Q: The target is Fimbria A protein from Gammaproteobacteria: MKKIILATLISGVMSSSALAVDAGSGTVTFSGSIIEAPCSIAPGEENQEVALGQVSNVTLDNGSESSAQPFQIKLEGCNLKGDNQVAVTFKGTEAGTNTGYLQITGDATGAAVKIMNGSGAQIKVNSSAKQNYVEGNNTLKFQASLIGLQLVDKDSKPLPVTPGQFQAVTNFTLAYN

The starting design is a 68-residue minibinder: QEESLDDFQAFLEWLLRKNGNGKIQVGMIVIFDDPDPNSPAGRARRAARRALMRQQSARLRRLLRRAQ

Modelled complex:
Amino acid sequence: MKKIILATLISGVMSSSALAVDAGSGTVTFSGSIIEAPCSIAPGEENQEVALGQVSNVTLDNGSESSAQPFQIKLEGCNLKGDNQVAVTFKGTEAGTNTGYLQITGDATGAAVKIMNGSGAQIKVNSSAKQNYVEGNNTLKFQASLIGLQLVDKDSKPLPVTPGQFQAVTNFTLAYN
Amino acid sequence: QEESLDDFQAFLEWLLRKNGNGKIQVGMIVIFDDPDPNSPAGRARRAARRALMRQQSARLRRLLRRAQ
Repeated sequence: MKKIILATLISGVMSSSALAVDAGSGTVTFSGSIIEAPCSIAPGEENQEVALGQVSNVTLDNGSESSAQPFQIKLEGCNLKGDNQVAVTFKGTEAGTNTGYLQITGDATGAAVKIMNGSGAQIKVNSSAKQNYVEGNNTLKFQASLIGLQLVDKDSKPLPVTPGQFQAVTNFTLAYN
Repeated sequence: QEESLDDFQAFLEWLLRKNGNGKIQVGMIVIFDDPDPNSPAGRARRAARRALMRQQSARLRRLLRRAQ
């Protein structure tokens, strides 16, 4: 009576364990290869380095920004979907409060990275910005600059920008409707 | 920087549950400046930056495989 049940459970468990080990690859093979995003990111565009120019203490101390450096995300083989828009989000650590600037690390202090669309309007870190796209190939154009934060000490005296090497990391998402 | 990636992982997991993997693409951009890039220190910083990019790319790829 109990012996048949025990043998069945052992076989089922071993088979389920083997399938569980392979589940990730099998799922990708059937689901991921059939349904793709409307566009493909061009090779080498998923991981980028963007070099900015030298820090100008006078400009950044006044809360102005450095010369902007263009960067882009190339999309290939786009098929129009939904509202024909891609939502871009640059995720990262915001510098200060409600600035929308990307925090830097390294030797430089008192500045942050401002990200902009191709027209020079700010794209706030952690906020969605939509761009139109067309059938075929598209280039999403952006710009980045260094901007002074105009920090002050507890006596409201200006804290100057310190020049030096820096980096700022952002992970981006592209979302389609 | 590692805290930033953990926040991105949580956001991406939420977004993938909402929209499915086929509607989301991801990448990484490092914005930088190095006034002395060819010094021994500058070369070490470049190597460290590129190692970070490889490490985070591998973590994101694992995340995408798990979310499918």

How does it sit on the target?

A: All structures and outcomes here come from computation, not experiment. The binder lays a strand between two target segments, hydrogen-bonding to the backbone of Glu46 to Leu52 on one side and Phe166 to Tyr176 on the other. Its Ile29 and Ile31 meet hydrophobic side chains. Its first helix rests on target Lys91 and Thr173, and its second on target Asn47 to Glu49. Each candidate is made from the parent, the best design so far, and only an improvement is carried forward.

Q: Does L15V with I31E raise, lower or preserve binding?

A: It is predicted to lower it sharply. In the parent, Leu15 touches target Thr173, and Ile31 nestles among target Leu52, Val113, Ile115 and Ala144. The candidate cannot be placed reliably. Burying a charge in that hydrophobic pocket is probably costly, though the substitutions are not separated.

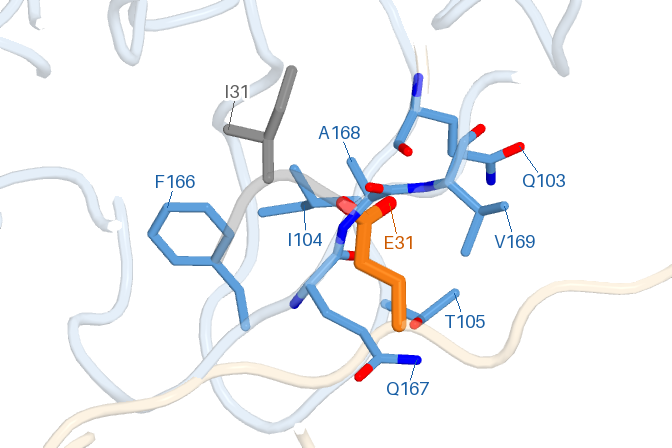
I31E overlaid on the parent's pose, with the old side chain gray, the new one orange and target residues, including Phe166 and Ala168, blue. Dashes in these pictures mark polar contacts in a single prediction; the text counts only contacts that most of the models share.

Q: Is G27S with R50A predicted to strengthen or weaken binding?

A: To weaken it greatly, leaving no dependable pose. The parent's Gly27 pairs with the backbone of target Phe172, and its Arg50 forms a salt bridge with target Glu49. Serine may crowd the strand, and alanine cannot keep the bridge.

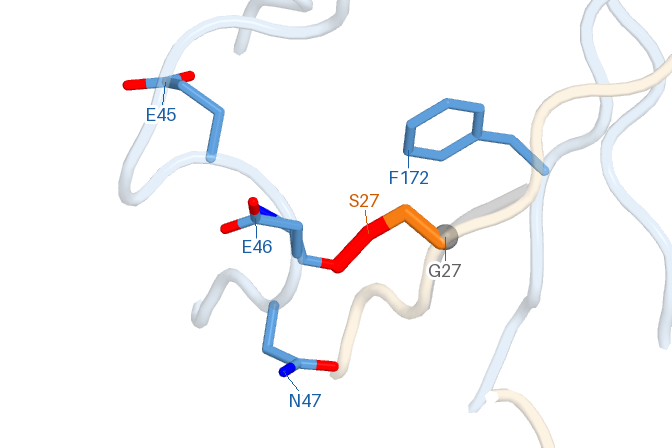
G27S beside target Glu46 and Phe172.

Q: Were the binder to carry L5P and V30M, how would it fare?

A: Likely far worse than the parent, and its placement is uncertain. Binder Leu5 only grazes target Asn171, while binder Val30 lies against target Gln167 and Val169. Proline could disturb the first helix, or methionine could suit the strand less well than valine.

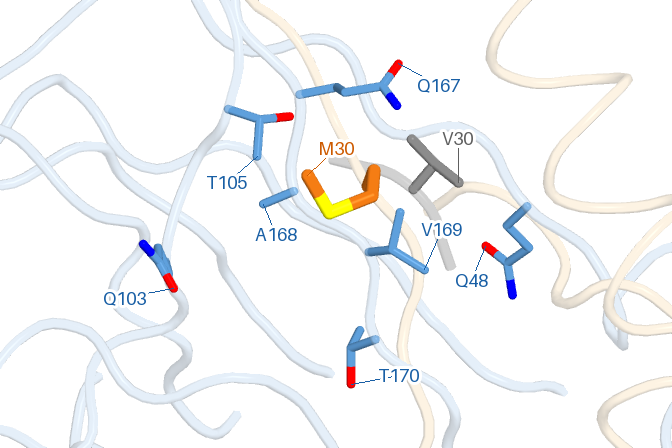
V30M overlaid on the parent's pose, near target Gln48, Gln167 and Val169.

Q: Should I expect N19Y to boost binding?

A: Yes, a boost is predicted. Asn19, in the binder's first helix, has no lasting target contact, whereas tyrosine reaches target Ala175, Tyr176 and Asn177. The large ring plausibly covers surface that asparagine leaves bare. This candidate becomes the parent.

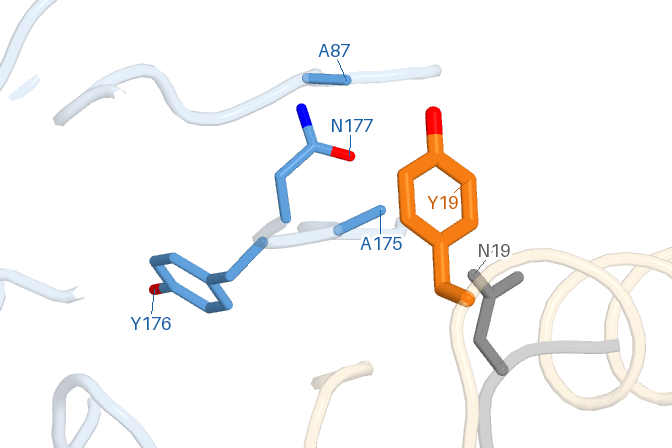
N19Y with target Ala175, Tyr176 and Asn177.

Q: Is it fair to say that K23R with R50Q outperforms the parent?

A: Yes, it is predicted to. In the binder's loop, Arg23 keeps the backbone bond to target Tyr176 and adds packing against that residue and Pro38, perhaps through its flat guanidinium group. Binder Gln50 gives up the salt bridge to target Glu49. Neither substitution can be credited alone, and both join N19Y in the new parent.

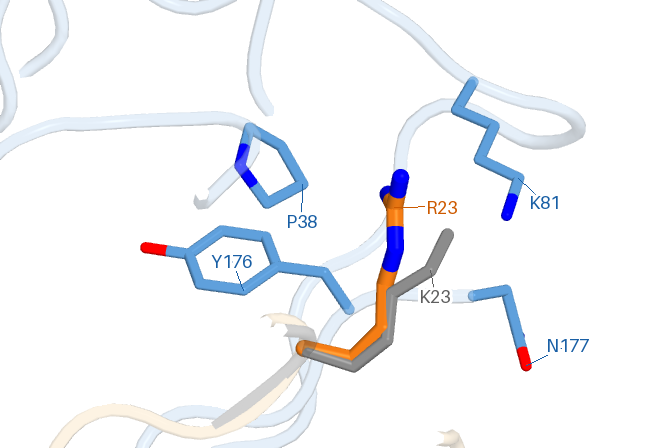
K23R with target Pro38 and Tyr176.

Q: Does G22E with D33N raise, lower or preserve binding?

A: It lowers predicted binding. Binder Glu22 engages target Glu36 and Ala37, which glycine only brushes, and binder Asn33 adds hydrogen bonds to the backbone of target Leu52 and Gly53. However, the binder's Tyr19 and Arg23 lose packing, which may outweigh those gains.

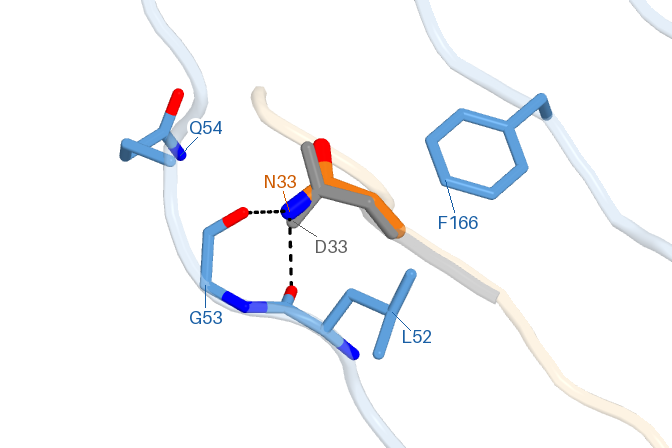
D33N with target Leu52, Gly53 and Phe166.

Q: Is M53F predicted to strengthen or weaken binding?

A: To weaken it. Met53, in the binder's second helix, lies across target Asn47, Gln48 and Glu49. Phenylalanine misses Gln48, and binder Leu60 leaves target Asn171. A flexible chain may follow this surface better than a rigid ring.

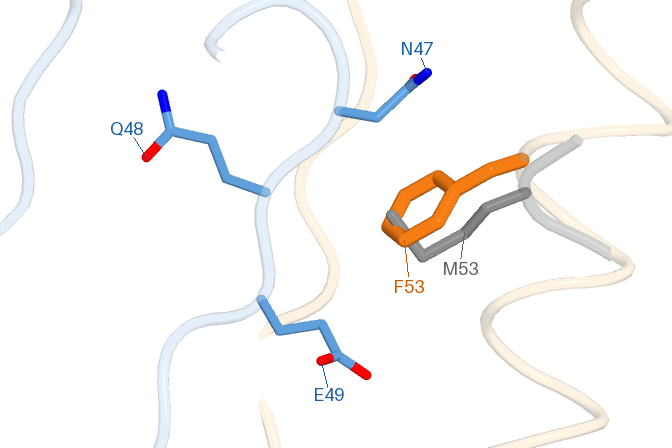
M53F near target Asn47, Gln48 and Glu49, with the parent overlaid on the new pose.

Q: How would a binder carrying both F32Y and M53F fare?

A: Likely worse than the parent. Both positions keep their target partners, but binder Pro35 loses target Gly164, and binder Leu60 again loses target Asn171. Given its effect alone, M53F could account for the decline.

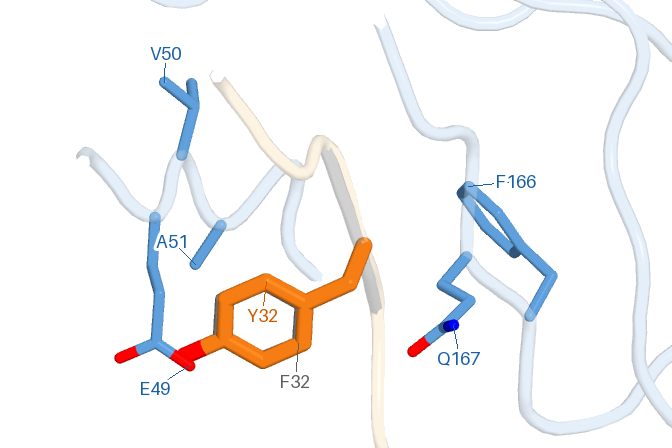
F32Y with target Glu49, Ala51 and Gln167.

Q: Should I expect V26T with M53F to boost binding?

A: No, expect a steep decline. Binder Val26 hardly meets the target, while threonine hydrogen-bonds to the backbone of target Phe172. Binder Phe53 keeps methionine's partners, but Arg23 and Leu60 lose target Pro38 and Asn171, respectively. The drop exceeds that of M53F alone, suggesting that threonine adds a cost.

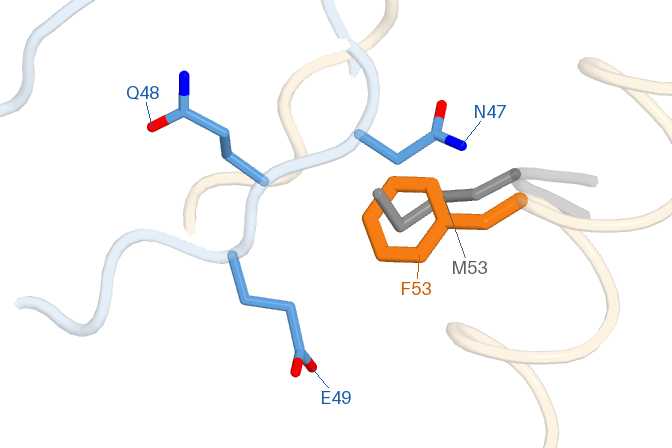
M53F beside target Asn47, Gln48 and Glu49.

Q: Does F32M with S57H outperform the parent?

A: No, it is predicted to underperform. Binder Met32 keeps the ring's partners, while His57 trades serine's hydrogen bond to target Asn47 for packing there and on target Glu46. Binder Ile31 also loses target Ile115 and Ala144, so the strand may sit less snugly.

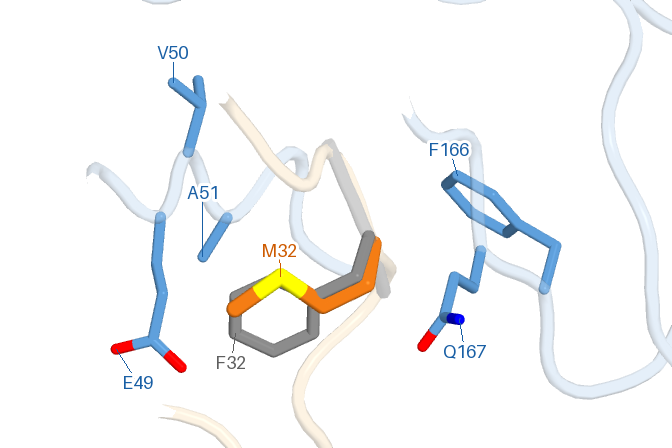
F32M with target Glu49, Ala51 and Gln167.

Q: Does R46K raise, lower or preserve binding?

A: It lowers modelled binding greatly. Binder Arg46 has no stable target contact, and lysine gains a salt bridge to target Glu49. Yet binder Ile31 loses target Ile115 and Ala144, and binder Met53 loses target Gln48. Those losses may matter, but the contacts don't fully explain so large a fall.

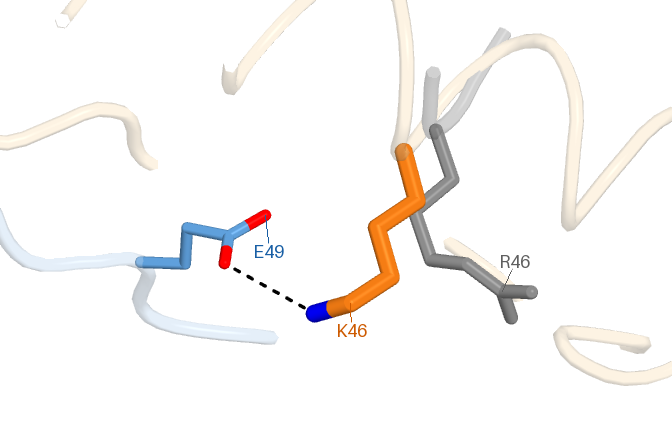
R46K beside target Glu49.

Q: Is F32Y alone predicted to strengthen or weaken binding?

A: Neither; predicted binding stays about the same, so the parent stays. Either ring lies against target Glu49, Val50, Ala51 and Gln167, and the hydroxyl seems to add little. This points to M53F as the liability in their earlier pairing.

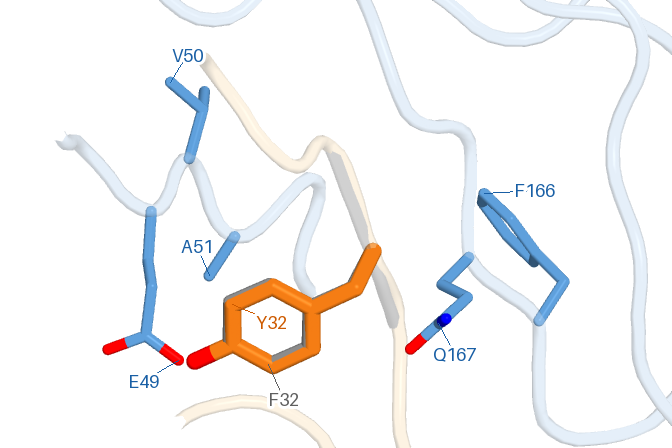
F32Y beside target Glu49, Val50, Ala51 and Gln167.

Q: Were the binder to carry F11E and L52M, how would it fare?

A: Likely far worse than the parent. Binder Phe11 covers target Thr89, Lys91 and Thr173, but glutamate keeps only Lys91, forming a salt bridge. Binder position 52 remains marginal, while Tyr19 and Arg23 lose packing. The charge pair probably cannot replace the ring, though L52M may contribute.

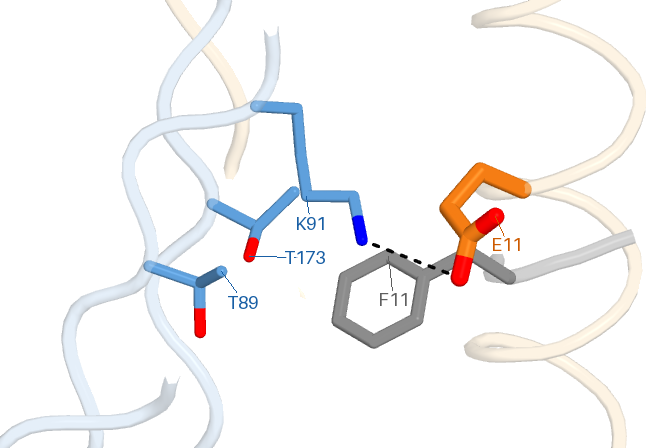
F11E with target Thr89, Lys91 and Thr173.

Q: Should I expect V30I with S57T to boost binding?

A: No, expect a decline. Both binder positions keep their hydrogen bonds, with Ile30 adding packing against target Val169 and Thr57 against target Asn47. Binder Arg49 loses packing against target Glu49, but the contacts offer no clear explanation.

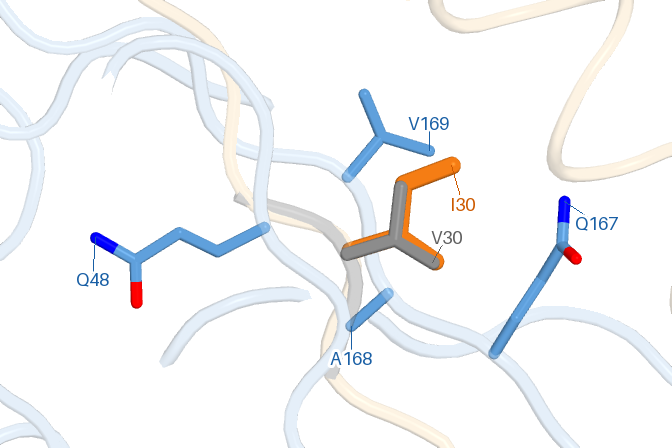
V30I with target Gln48, Gln167 and Val169.

Q: Is it fair to say that V26T alone outperforms the parent?

A: No, it is computed to underperform. Threonine again bonds to the backbone of target Phe172, while binder Tyr19, Arg23 and Leu60 each lose a contact. Satisfying the hydroxyl may shift the binder at the expense of packing elsewhere.

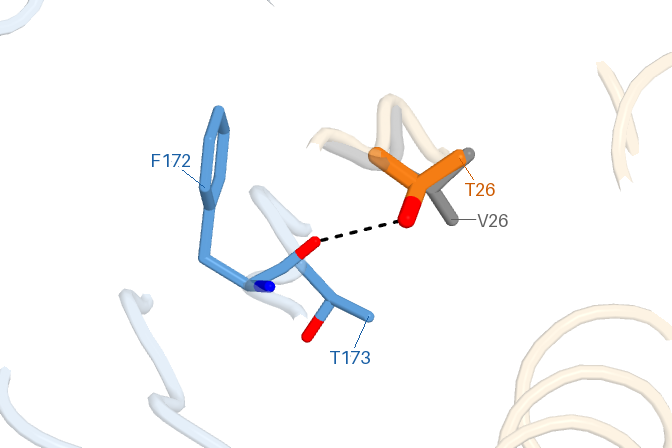
V26T with target Phe172 and Thr173.

Q: Does F32L with D33E raise, lower or preserve binding?

A: It is predicted to lower it. Binder Leu32 keeps its backbone bonds but loses the ring's packing against target Val50 and Ala51. Binder Glu33 newly reaches target Gly53 and Gln54. Losing the ring is a plausible cause, though the two effects are not separated.

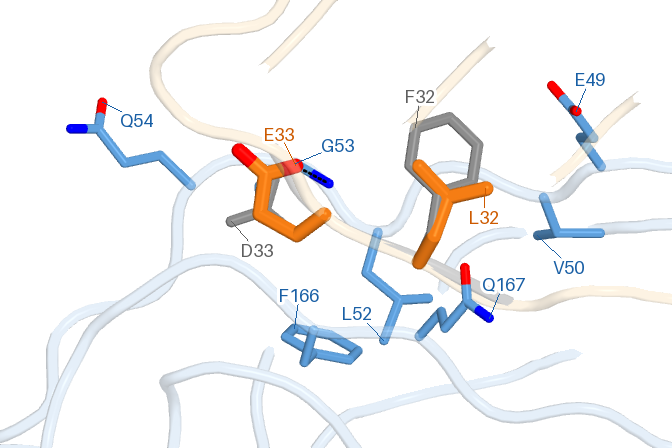
F32L and D33E with target Glu49, Gly53, Gln54 and Phe166.

Q: Is R23K with Q68E predicted to strengthen or weaken binding?

A: To weaken it. Binder Lys23 keeps the backbone bond but loses arginine's packing against target Pro38 and Tyr176, and binder Glu68 loses glutamine's contact with target Ile35. That fits a useful role for arginine without isolating it.

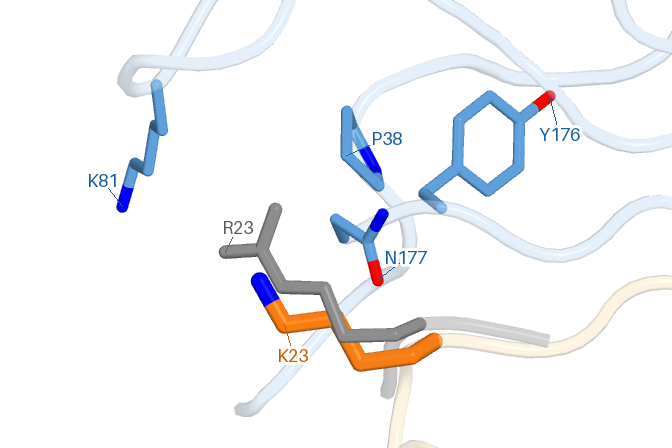
R23K with target Pro38 and Tyr176.

Q: Which design comes out best?

A: The one carrying N19Y, K23R and R50Q, which has a confidently modelled interface and is predicted to bind far better than the start: QEESLDDFQAFLEWLLRKYGNGRIQVGMIVIFDDPDPNSPAGRARRAARQALMRQQSARLRRLLRRAQ

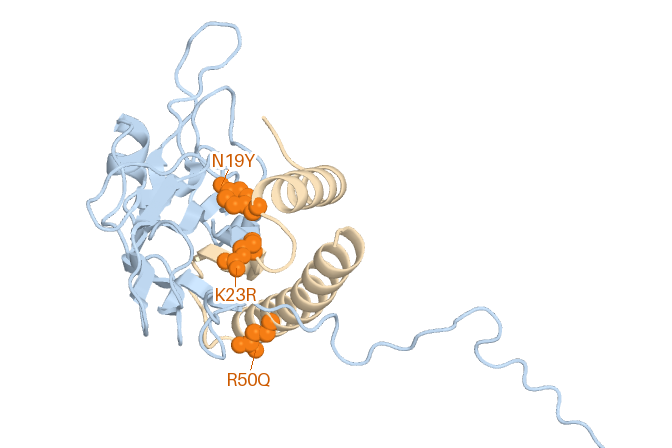
The final complex, with the target pale blue, the binder pale orange and the side chains from N19Y, K23R and R50Q as orange spheres.

Q: What does this target want from a binder?

A: The predictions favor a strand paired along both edges, with hydrophobic Ile29 and Ile31 facing the target's nonpolar residues and an aromatic ring, phenylalanine or tyrosine, at binder position 32. Around that strand, they favor Tyr19 and a flexible Met53 on the binder, each supported by a single substitution. Paired substitutions suggest, less firmly, keeping the binder's aromatic Phe11, long Arg23, tiny Gly27 and compact Val30 and Ser57.

They disfavor threonine at binder position 26, lysine at 46 and phenylalanine at 53, and probably glutamate at 11 or 31. A new hydrogen bond or salt bridge is no assurance of better predicted binding, especially when packing is lost elsewhere.